# Antibody design against a sulfur carrier protein

Target, sulfur carrier protein: MTQHVVYVNGEARPLREETVAELLQSIGLPPEKPGIAVAVNAEIVPREAWRTHRLNPNDRVEIVQAVAGG

Starting antibody Fv, with VH and VL each numbered sequentially: VH: QVQLVQSGAEVKKPGASVKVSCKASGYTSTISIMNWMRQAPGQGLEWMGWIINGADESTYADKFQGRVTFTLDTSISTAYMELSRLRSDDTAVYYCARLENIYGFNIFDKWGQGTLVTVSS VL: DVVMTQSPLSLPVTLGQPASISCRSSQSLEYRDGYFYLHWYLQKPGQSPQLLIYLASNRAWGVPDRFSGSGSGTDFTLKISRVEAEDVGVYYCMQGVYDPTTFGQGTKLEIK

In silico complex, binder last:
């Protein structure tokens, strides 16, 4: 049996049934916070798509913040 | 290897505008957050703001709000900073620096070589 | 805005001797991940800034081990155990937690 993963900034984590917005929330990044950008498999995911974009096994997710705090 | 190469020095009169370019090469990440800083002669570093290609967002430091505009041309991997209504105290070296995920954290690792803008009558 | 205060602003040092630079922030630089987002840069004469220390205490790639960073909360220190001629320049601390990003005033290190 294989547990599926996604890669967030190069680090593997267990795949949950989650959208980009839910992934962001799970790592403590409110999806409403300005200055966050996301790409999945080298394609930009625009902010308006975060709540509907579901993650797939072995997806490579890039997440970048302009600053750490708010 | 990553590089940020900026356009050459400029001499401007008060009231004019200047547009500085910053071309990125050697980067593999899809997202870019380009920051702009400046440094007046003999003075410290001053943050001007940032632009993100992945979110269609930019932020400008309050001091520059209304006079500065950041743009990107992703087809040639080049960021631009335009500063209008120049004053003599805008004389400075202007730097771009790209925020990168390195060492597992978002850090300014490489800076452009700087662009001297001189504003004099 | 988070104010970053460096001292001293001018630091003449005898070659081979230690040097120490202080950076104090007006707010804690701890983010919820437990790291302090305080970075040190060196700007050598005529050059753009280069990263020395990230997250308070980690040396960037290629930085000699005579450079070390320490501190937590609002108080941070950069130390050079034995100053060399190539260390001349202006040292800046920078915080990466709060918008806007802010820098200390700079510390000019010179060989006396």
């Amino acid at each position: 049996m294989t547990q599926h993963v996604v890669y967030v900034n190069g680090e593997a984590r267990p795949l949950r049934e989650e959208t980009v917005a839910e992934l962001l929330q799970s790592i403590g990044l409110p999806p409403e916070k300005p200055g966050i950008a996301v790409a999945v498999n080298a394609e930009i995911v625009p902010r308006e798509a975060w709540r509907t974009h579901r993650l797939n096994p072995n997806d490579r997710v890039e997440i970048v913040q302009a600053v750490a705090g708010g | 290897q990553v590089q940020l190469v900026q356009s050459g020095a400029e001499v401007k009169k008060p009231g004019a505008s200047v547009k500085v370019s910053c071309k990125a090469s050697g980067y593999t990440s899809t997202i870019s957050i380009m920051n702009w800083m400046r440094q007046a002669p003999g003075q410290g570093l001053e943050w001007m703001g940032w632009i993100i290609n992945g979110a269609d967002e930019s932020t400008y430091a309050d001091k520059f709000q209304g006079r500065v505009t950041f743009t990107l041309d992703t087809s040639i991997s080049t960021a631009y900073m335009e500063l209008s209504r120049l004053r003599s105290d805008d004389t400075a070296v202007y730097y771009c620096a790209r925020l990168e995920n390195i060492y597992g954290f978002n850090i300014f690792d490489k800076w452009g070589q700087g662009t001297l803008v001189t504003v004099s009558s | 805005d988070v104010v970053m205060t460096q001292s001293p602003l001018s630091l003449p040092v005898t070659l081979g001797q230690p040097a120490s630079i202080s950076c104090r922030s007006s707010q804690s630089l701890e983010y919820r991940d437990g790291y302090f987002y305080l970075h040190w840069y060196l700007q050598k004469p005529g050059q753009s800034p280069q990263l020395l220390i990230y997250l308070a205490s980690n040396r960037a790639w290629g930085v000699p081990d005579r450079f070390s960073g320490s501190g937590s909360g609002t108080d941070f220190t950069l130390k050079i155990s034995r100053v060399e001629a190539e260390d001349v320049g202006v040292y800046y601390c920078m915080q990466g937690v709060y918008d806007p990003t802010t820098f200390g005033q700079g510390t000019k290190l010179e060989i006396k």

All structures and outcomes here are computed rather than measured, and real binding may differ.

## The VH loops and the target's tail

How would you rate replacing VH serine 32 with tyrosine, VH isoleucine 52 with asparagine, VL arginine 32 with serine and VL valine 97 with leucine?

Prediction: Beneficial, most likely. VH Tyr32 covers target Ala37, Ala39, Ile44, Glu62 and Val64, where serine had no steady contact. VH Asn52 trades packing against target Gly35 for a hydrogen bond to the Ile36 backbone. VL Leu97 adds contact with target Ala68, while VL Ser32 releases Gly28. Covering a largely nonpolar patch may help, though no replacement is isolated. This variant becomes the template, the design on which new replacements are made.

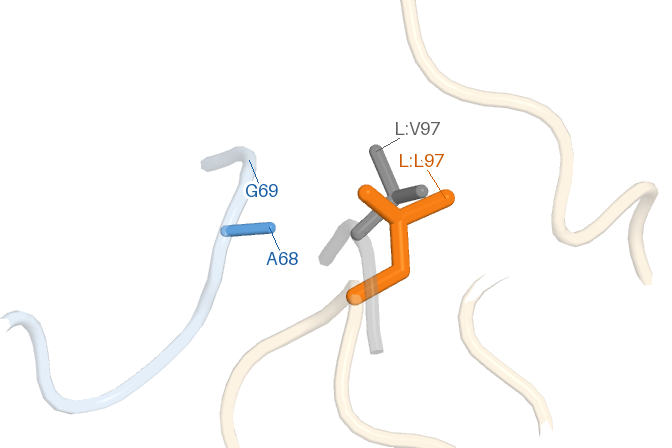
VL valine 97 (gray) to leucine (orange), with target Ala68 and Gly69 (blue). In every panel, a dashed line is a polar contact in that particular model; the text counts only contacts that most of the models share.

Rate VH glutamate 57 to tyrosine, VH leucine 99 to valine, VL tyrosine 31 to histidine and VL glycine 96 to glutamate: does the set help, hurt or do neither?

Prediction: It hurts badly and is discarded. No reliable binding pose emerges. In the template, VH Glu57 forms a salt bridge with target Arg47, and both VL residues hydrogen-bond to the backbone of target Ala68. Disturbing these links may contribute.

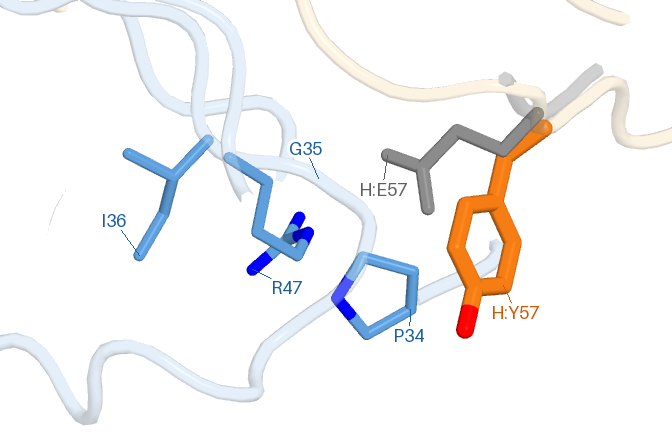
VH glutamate 57 to tyrosine, with target Pro34, Gly35 and Arg47.

Would you expect VH threonine 30 to methionine, VH tryptophan 50 to tyrosine, VH glycine 54 to serine and VL glycine 96 to tyrosine to help engagement?

Prediction: No, they should hinder it, so the template stays. VH Ser54 and VL Tyr96 add hydrogen bonds to the target backbone, and VH Tyr50 keeps tryptophan's partners. However, VH Met30 loses the hydrogen bond to target Ala42, and VH Ile33 leaves target Gly35. These mixed changes do not explain the decline.

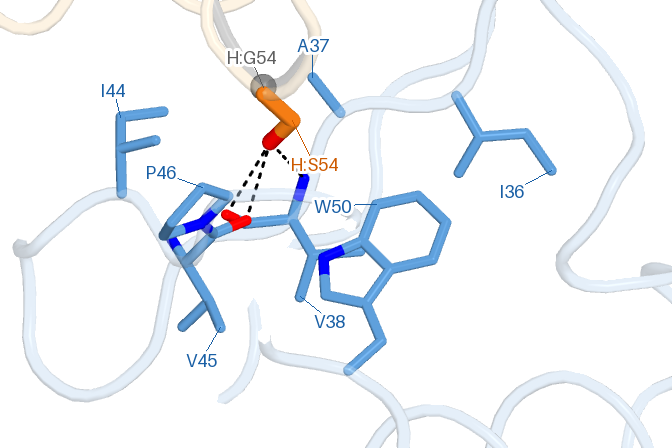
VH glycine 54 to serine, with target Ala37, Val38 and Val45.

What do VH glycine 54 to alanine, VH serine 58 to threonine, VH leucine 99 to isoleucine and VL leucine 97 to phenylalanine do to binding?

Prediction: They impair it severely and are dropped. In the template, VH Gly54, VH Leu99 and VL Leu97 meet target Arg47, Ala66 and Ala68, respectively. The variant cannot be placed with confidence, leaving the cause unclear.

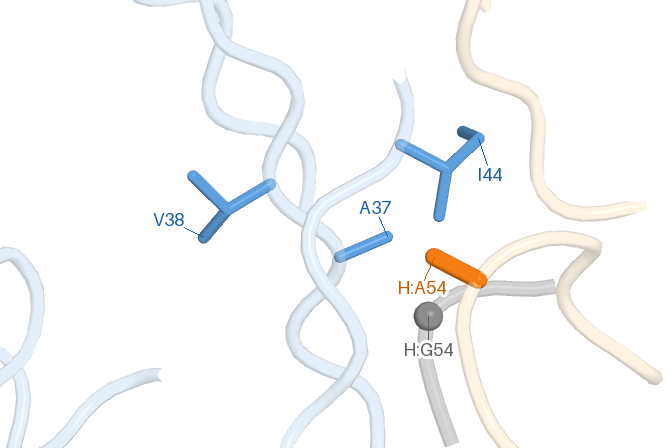
VH glycine 54 to alanine, with target Ala37, Val38 and Ile44.

## Around the target's last strand

Does the VH leucine 99 to isoleucine variant bind more tightly than the template?

Prediction: No, less tightly, so leucine stays. Isoleucine keeps target Ala66 and adds Val64, but neighboring contacts shift: VH Asn106 loses target Val64 and its hydrogen bond to Gln65, while VH Phe105 gains Gln65 and Val67. Branching close to the backbone may unsettle this loop.

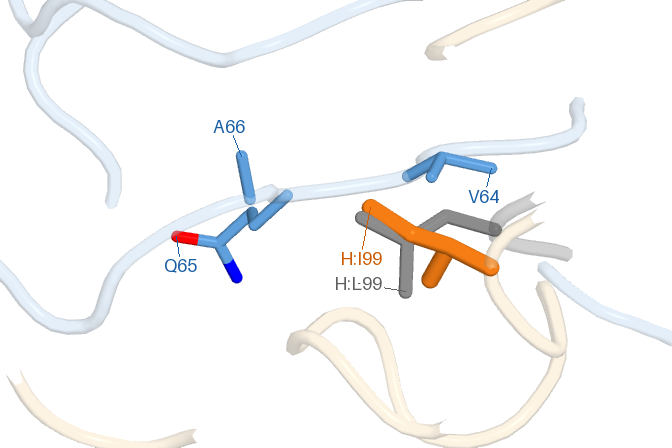
VH leucine 99 to isoleucine, with target Val64, Gln65 and Ala66.

Would VH asparagine 106 to serine be a step backward?

Prediction: No, a step forward, and the new template. Serine gives up a hydrogen bond to the target's Ile63 backbone, keeps the one to Gln65, and rests against both Val64 and Gln65. VH Asn101 gains hydrogen bonds to target Asn9 and Glu62, suggesting that the smaller side chain lets the loop settle better.

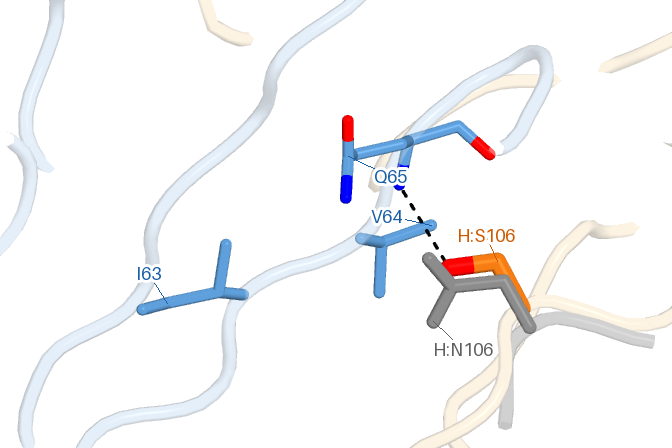
VH asparagine 106 to serine, with target Ile63, Val64 and Gln65.

How would you rate VH threonine 30 to valine, VH glutamate 100 to valine and VL aspartate 99 to phenylalanine?

Prediction: Neutral, most likely, and not kept. VH Val30 swaps a hydrogen bond to target Ala42 for packing, VH Val100 remains peripheral, and VL Phe99 exchanges target Val67 for a backbone hydrogen bond with Gly70. Gains at VH Ser29 and Ile31 may offset losses at VH Tyr32.

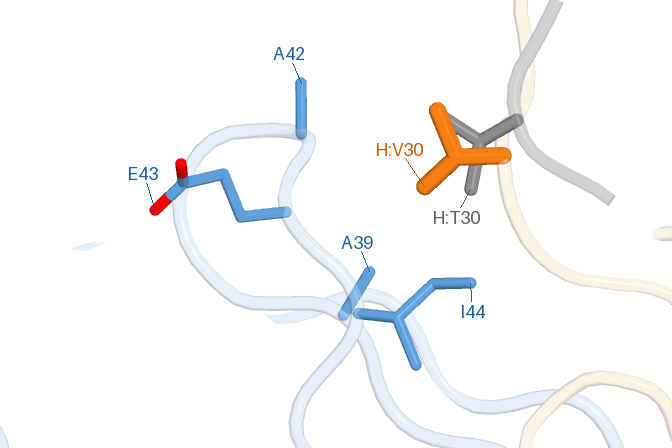
VH threonine 30 to valine, with target Ala42, Glu43 and Ile44.

Do VH isoleucine 33 to valine, VH glycine 54 to alanine and VL glycine 96 to aspartate help, hurt or do neither?

Prediction: They hurt greatly, and the template stands. No dependable pose results. Shortening VH Ile33, which bridges target Gly35 and Ala37 to Val64 through Ala66, could leave a gap, and VL Asp96 could put a charge against the target backbone.

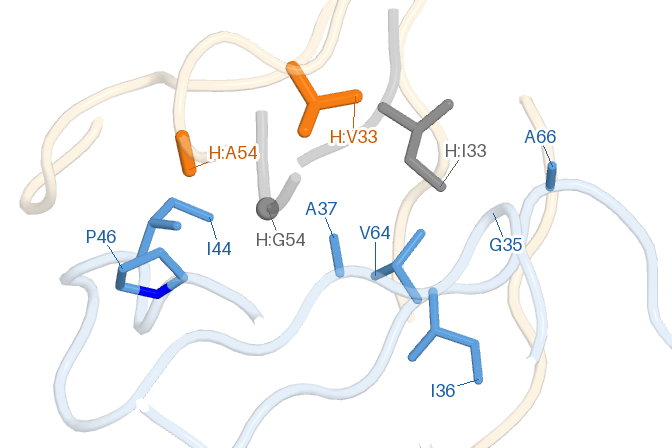
VH isoleucine 33 to valine and glycine 54 to alanine, overlaid on the template's pose with target Gly35, Ala37 and Val64.

Should VH tyrosine 32 to methionine, VH leucine 99 to proline, VH glycine 104 to asparagine and VL tyrosine 98 to leucine help engagement?

Prediction: No, they should hinder it sharply, and none is kept. The pose becomes uncertain. Removing the VH Tyr32 ring from target Ala39, Glu62 and Val64 is one plausible cause, and constraining the backbone with proline is another. The other two positions only grazed the target.

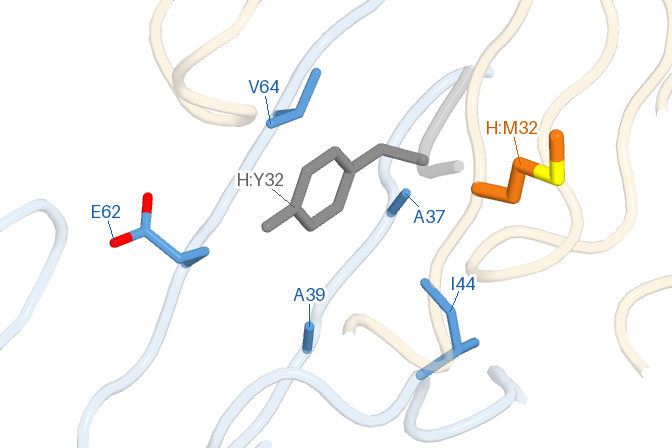
VH tyrosine 32 to methionine, overlaid on the template's pose with target Ala39, Glu62 and Val64.

What do VH glycine 54 to alanine, VL glycine 96 to glutamine and VL aspartate 99 to leucine do to binding?

Prediction: They impair it and are set aside. VH Ala54 gains target Ala37, VL Gln96 reaches target Ala66 and Val67, and VL Leu99 retains Val67. Yet VH Ile33 loses target Val64 and Gln65, perhaps because added bulk displaces that strand.

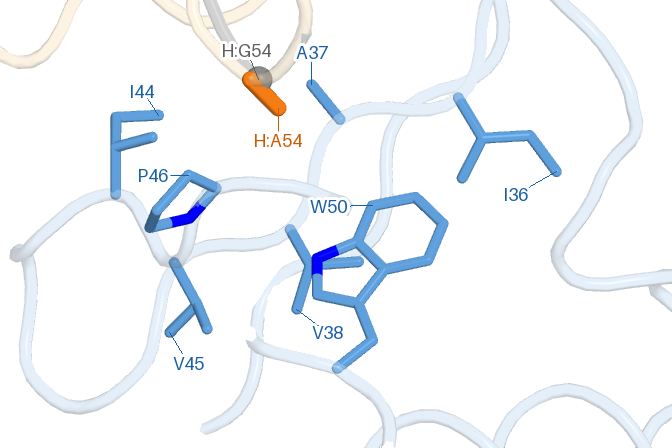
VH glycine 54 to alanine, with target Ala37, Val38 and Ile44.

Does a variant with VH isoleucine 33 to leucine, VH leucine 99 to valine and VH serine 106 to threonine bind more tightly than the template?

Prediction: No, less tightly, so the template holds. VH Leu33 loses target Ala37, VH Val99 moves from target Ala66 to Val64, and VH Thr106 loses Val64. Each replacement preserves the chemistry, which suggests that exact shape matters here.

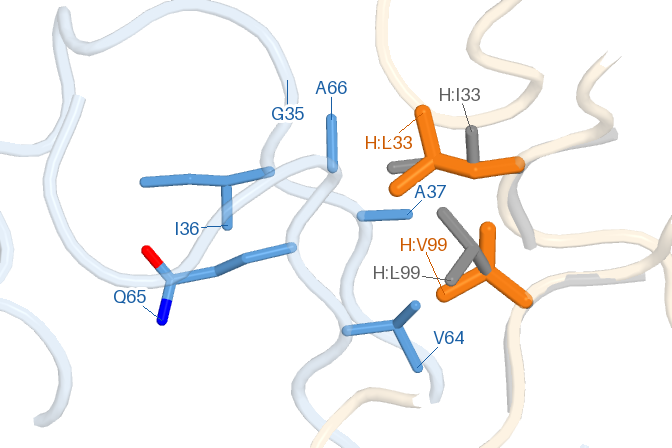
VH isoleucine 33 to leucine and leucine 99 to valine, with target Ala37, Val64 and Ala66.

## The rim of the interface

Would VL tyrosine 98 to glutamine be a step backward?

Prediction: No, more like standing still, and tyrosine remains. Either side chain only brushes target Val67, which probably explains the tolerance, although VL Leu97 loses contact with target Ala68.

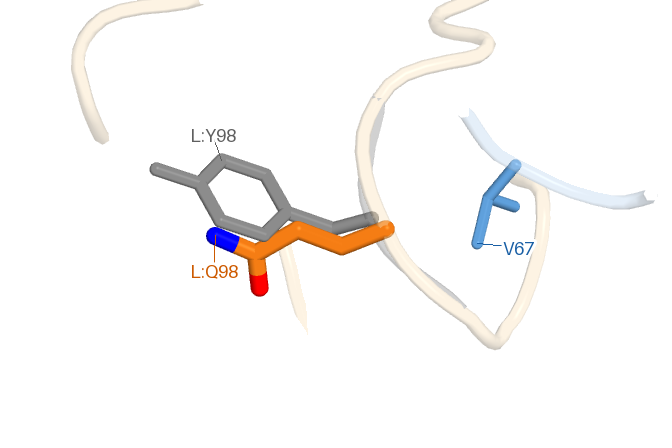
VL tyrosine 98 to glutamine, with target Val67.

How would you rate VH alanine 55 to aspartate?

Prediction: Neutral, most likely, so alanine stays. Aspartate turns packing against target Arg47 into a salt bridge, but VH Glu57 loses its own bridge to that arginine. One charge pair apparently just replaces another.

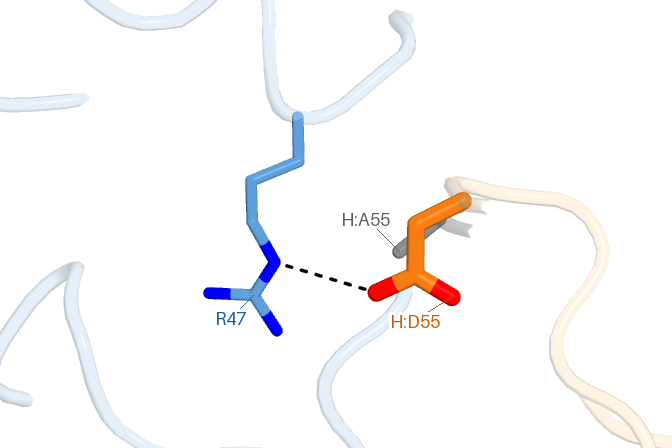
VH alanine 55 to aspartate, with target Arg47.

## The first and second binding loops

Do VH isoleucine 31 to valine, VH tyrosine 32 to isoleucine, VL tyrosine 31 to phenylalanine and VL tyrosine 37 to asparagine help, hurt or do neither?

Prediction: They hurt severely and are dropped. No trustworthy pose is found. The set removes the VH Tyr32 ring, the VL Tyr37 ring against target Ala68, and the VL Tyr31 hydroxyl that presumably bonds to that alanine's backbone. Any of these could matter.

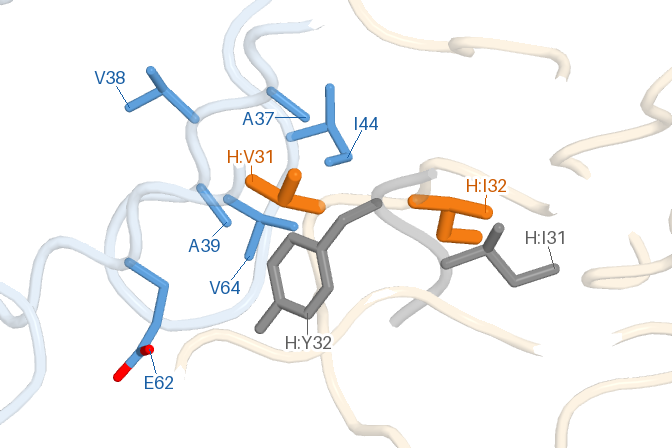
VH isoleucine 31 to valine and tyrosine 32 to isoleucine, overlaid on the template's pose with target Ala39, Ile44 and Val64.

Would you expect VH threonine 30 to proline, VH glycine 54 to alanine and VH phenylalanine 108 to isoleucine to help engagement?

Prediction: Yes, they should help, and this becomes the template. VH Pro30 lies against target Ala42 and Ile44 without threonine's hydrogen bond. VH Ala54 keeps its backbone bond with target Arg47 and, like VH Tyr32, gains Ala37. VH position 108 has no steady contact before or after. Snugger packing may be responsible, but alanine also appeared in losing variants, so the credit goes to the set.

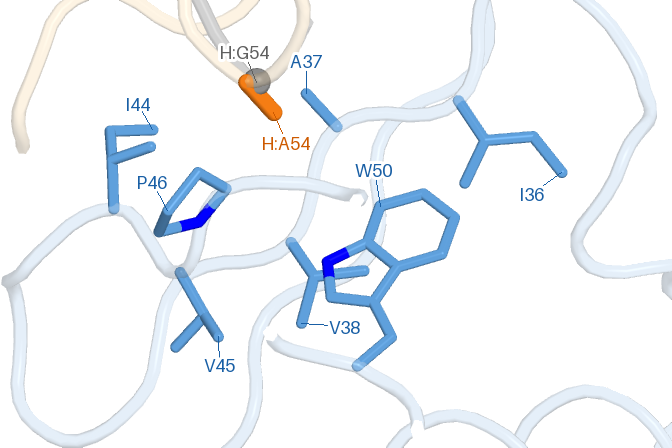
VH glycine 54 to alanine, with target Ile36, Ala37 and Ile44.

What do VH asparagine 52 to leucine, VH leucine 99 to isoleucine and VL glycine 96 to glutamine do to binding?

Prediction: They impair it and are not kept. VH Leu52 replaces the hydrogen bond to target Ile36 with packing, and VH Pro30 and Tyr32 lose contacts while VH Ser29 and Ile31 gain some. VL Gln96 adds a hydrogen bond to target Ala66. VH Ile99 still touches that alanine, but it was unfavorable alone and may contribute here.

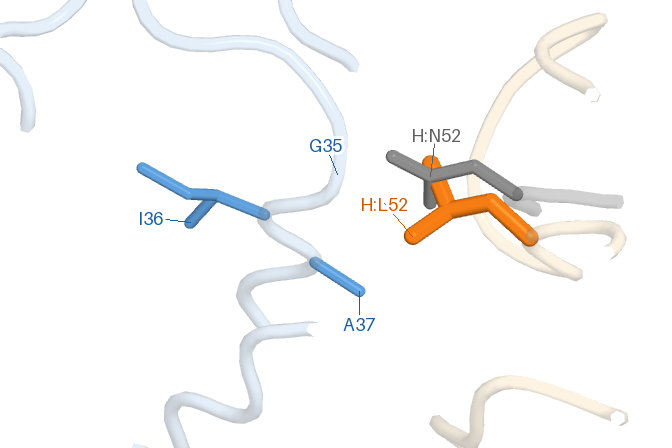
VH asparagine 52 to leucine, with target Gly35, Ile36 and Ala37.

## What this target wants

The best design, predicted to bind far better than the start, carries VH Pro30, Tyr32, Asn52, Ala54, Ser106 and Ile108, with VL Ser32 and Leu97.

Final sequence: VH: QVQLVQSGAEVKKPGASVKVSCKASGYTSPIYIMNWMRQAPGQGLEWMGWINNAADESTYADKFQGRVTFTLDTSISTAYMELSRLRSDDTAVYYCARLENIYGFSIIDKWGQGTLVTVSS VL: DVVMTQSPLSLPVTLGQPASISCRSSQSLEYSDGYFYLHWYLQKPGQSPQLLIYLASNRAWGVPDRFSGSGSGTDFTLKISRVEAEDVGVYYCMQGLYDPTTFGQGTKLEIK

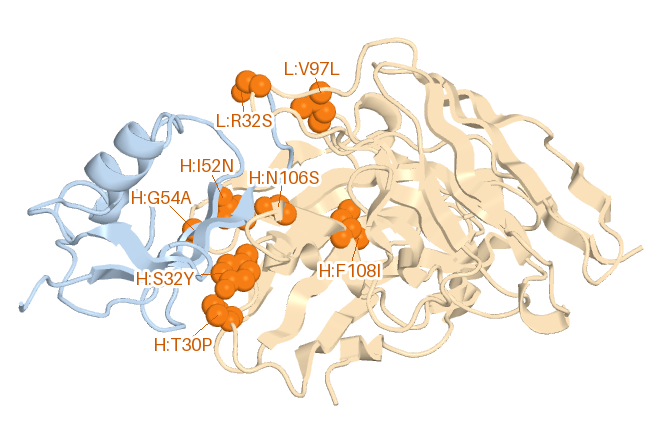
The final complex, with the target pale blue, the binder pale orange and side chains that differ from the start as orange spheres.

The predictions favor close-fitting cover over the target's small nonpolar residues: an aromatic VH Tyr32 over Ala37, Ala39 and Val64, and hydrophobic VH Ile33, Trp50 and Leu99 around Ala66. Compact VH Pro30 and Ala54 fit alongside.

They also favor polar groups aimed at the target backbone, with VH Asn52 at Ile36 and the small VH Ser106 at Gln65. VH Asn101 bonds to target Asn9 and Glu62, and one acidic partner, VH Glu57, appears sufficient for target Arg47. VL Tyr31, Tyr37, Gly96 and Leu97 hold the target's tail at Ala68 and Gly69.

The predictions discourage replacing VH Leu99 or VL Gly96, since every such variant fared worse, though the glycine was never changed alone. Sets that reshaped VH Ile33 or removed the central tyrosines also lost. Extra contacts often bring no predicted benefit when neighboring residues lose theirs.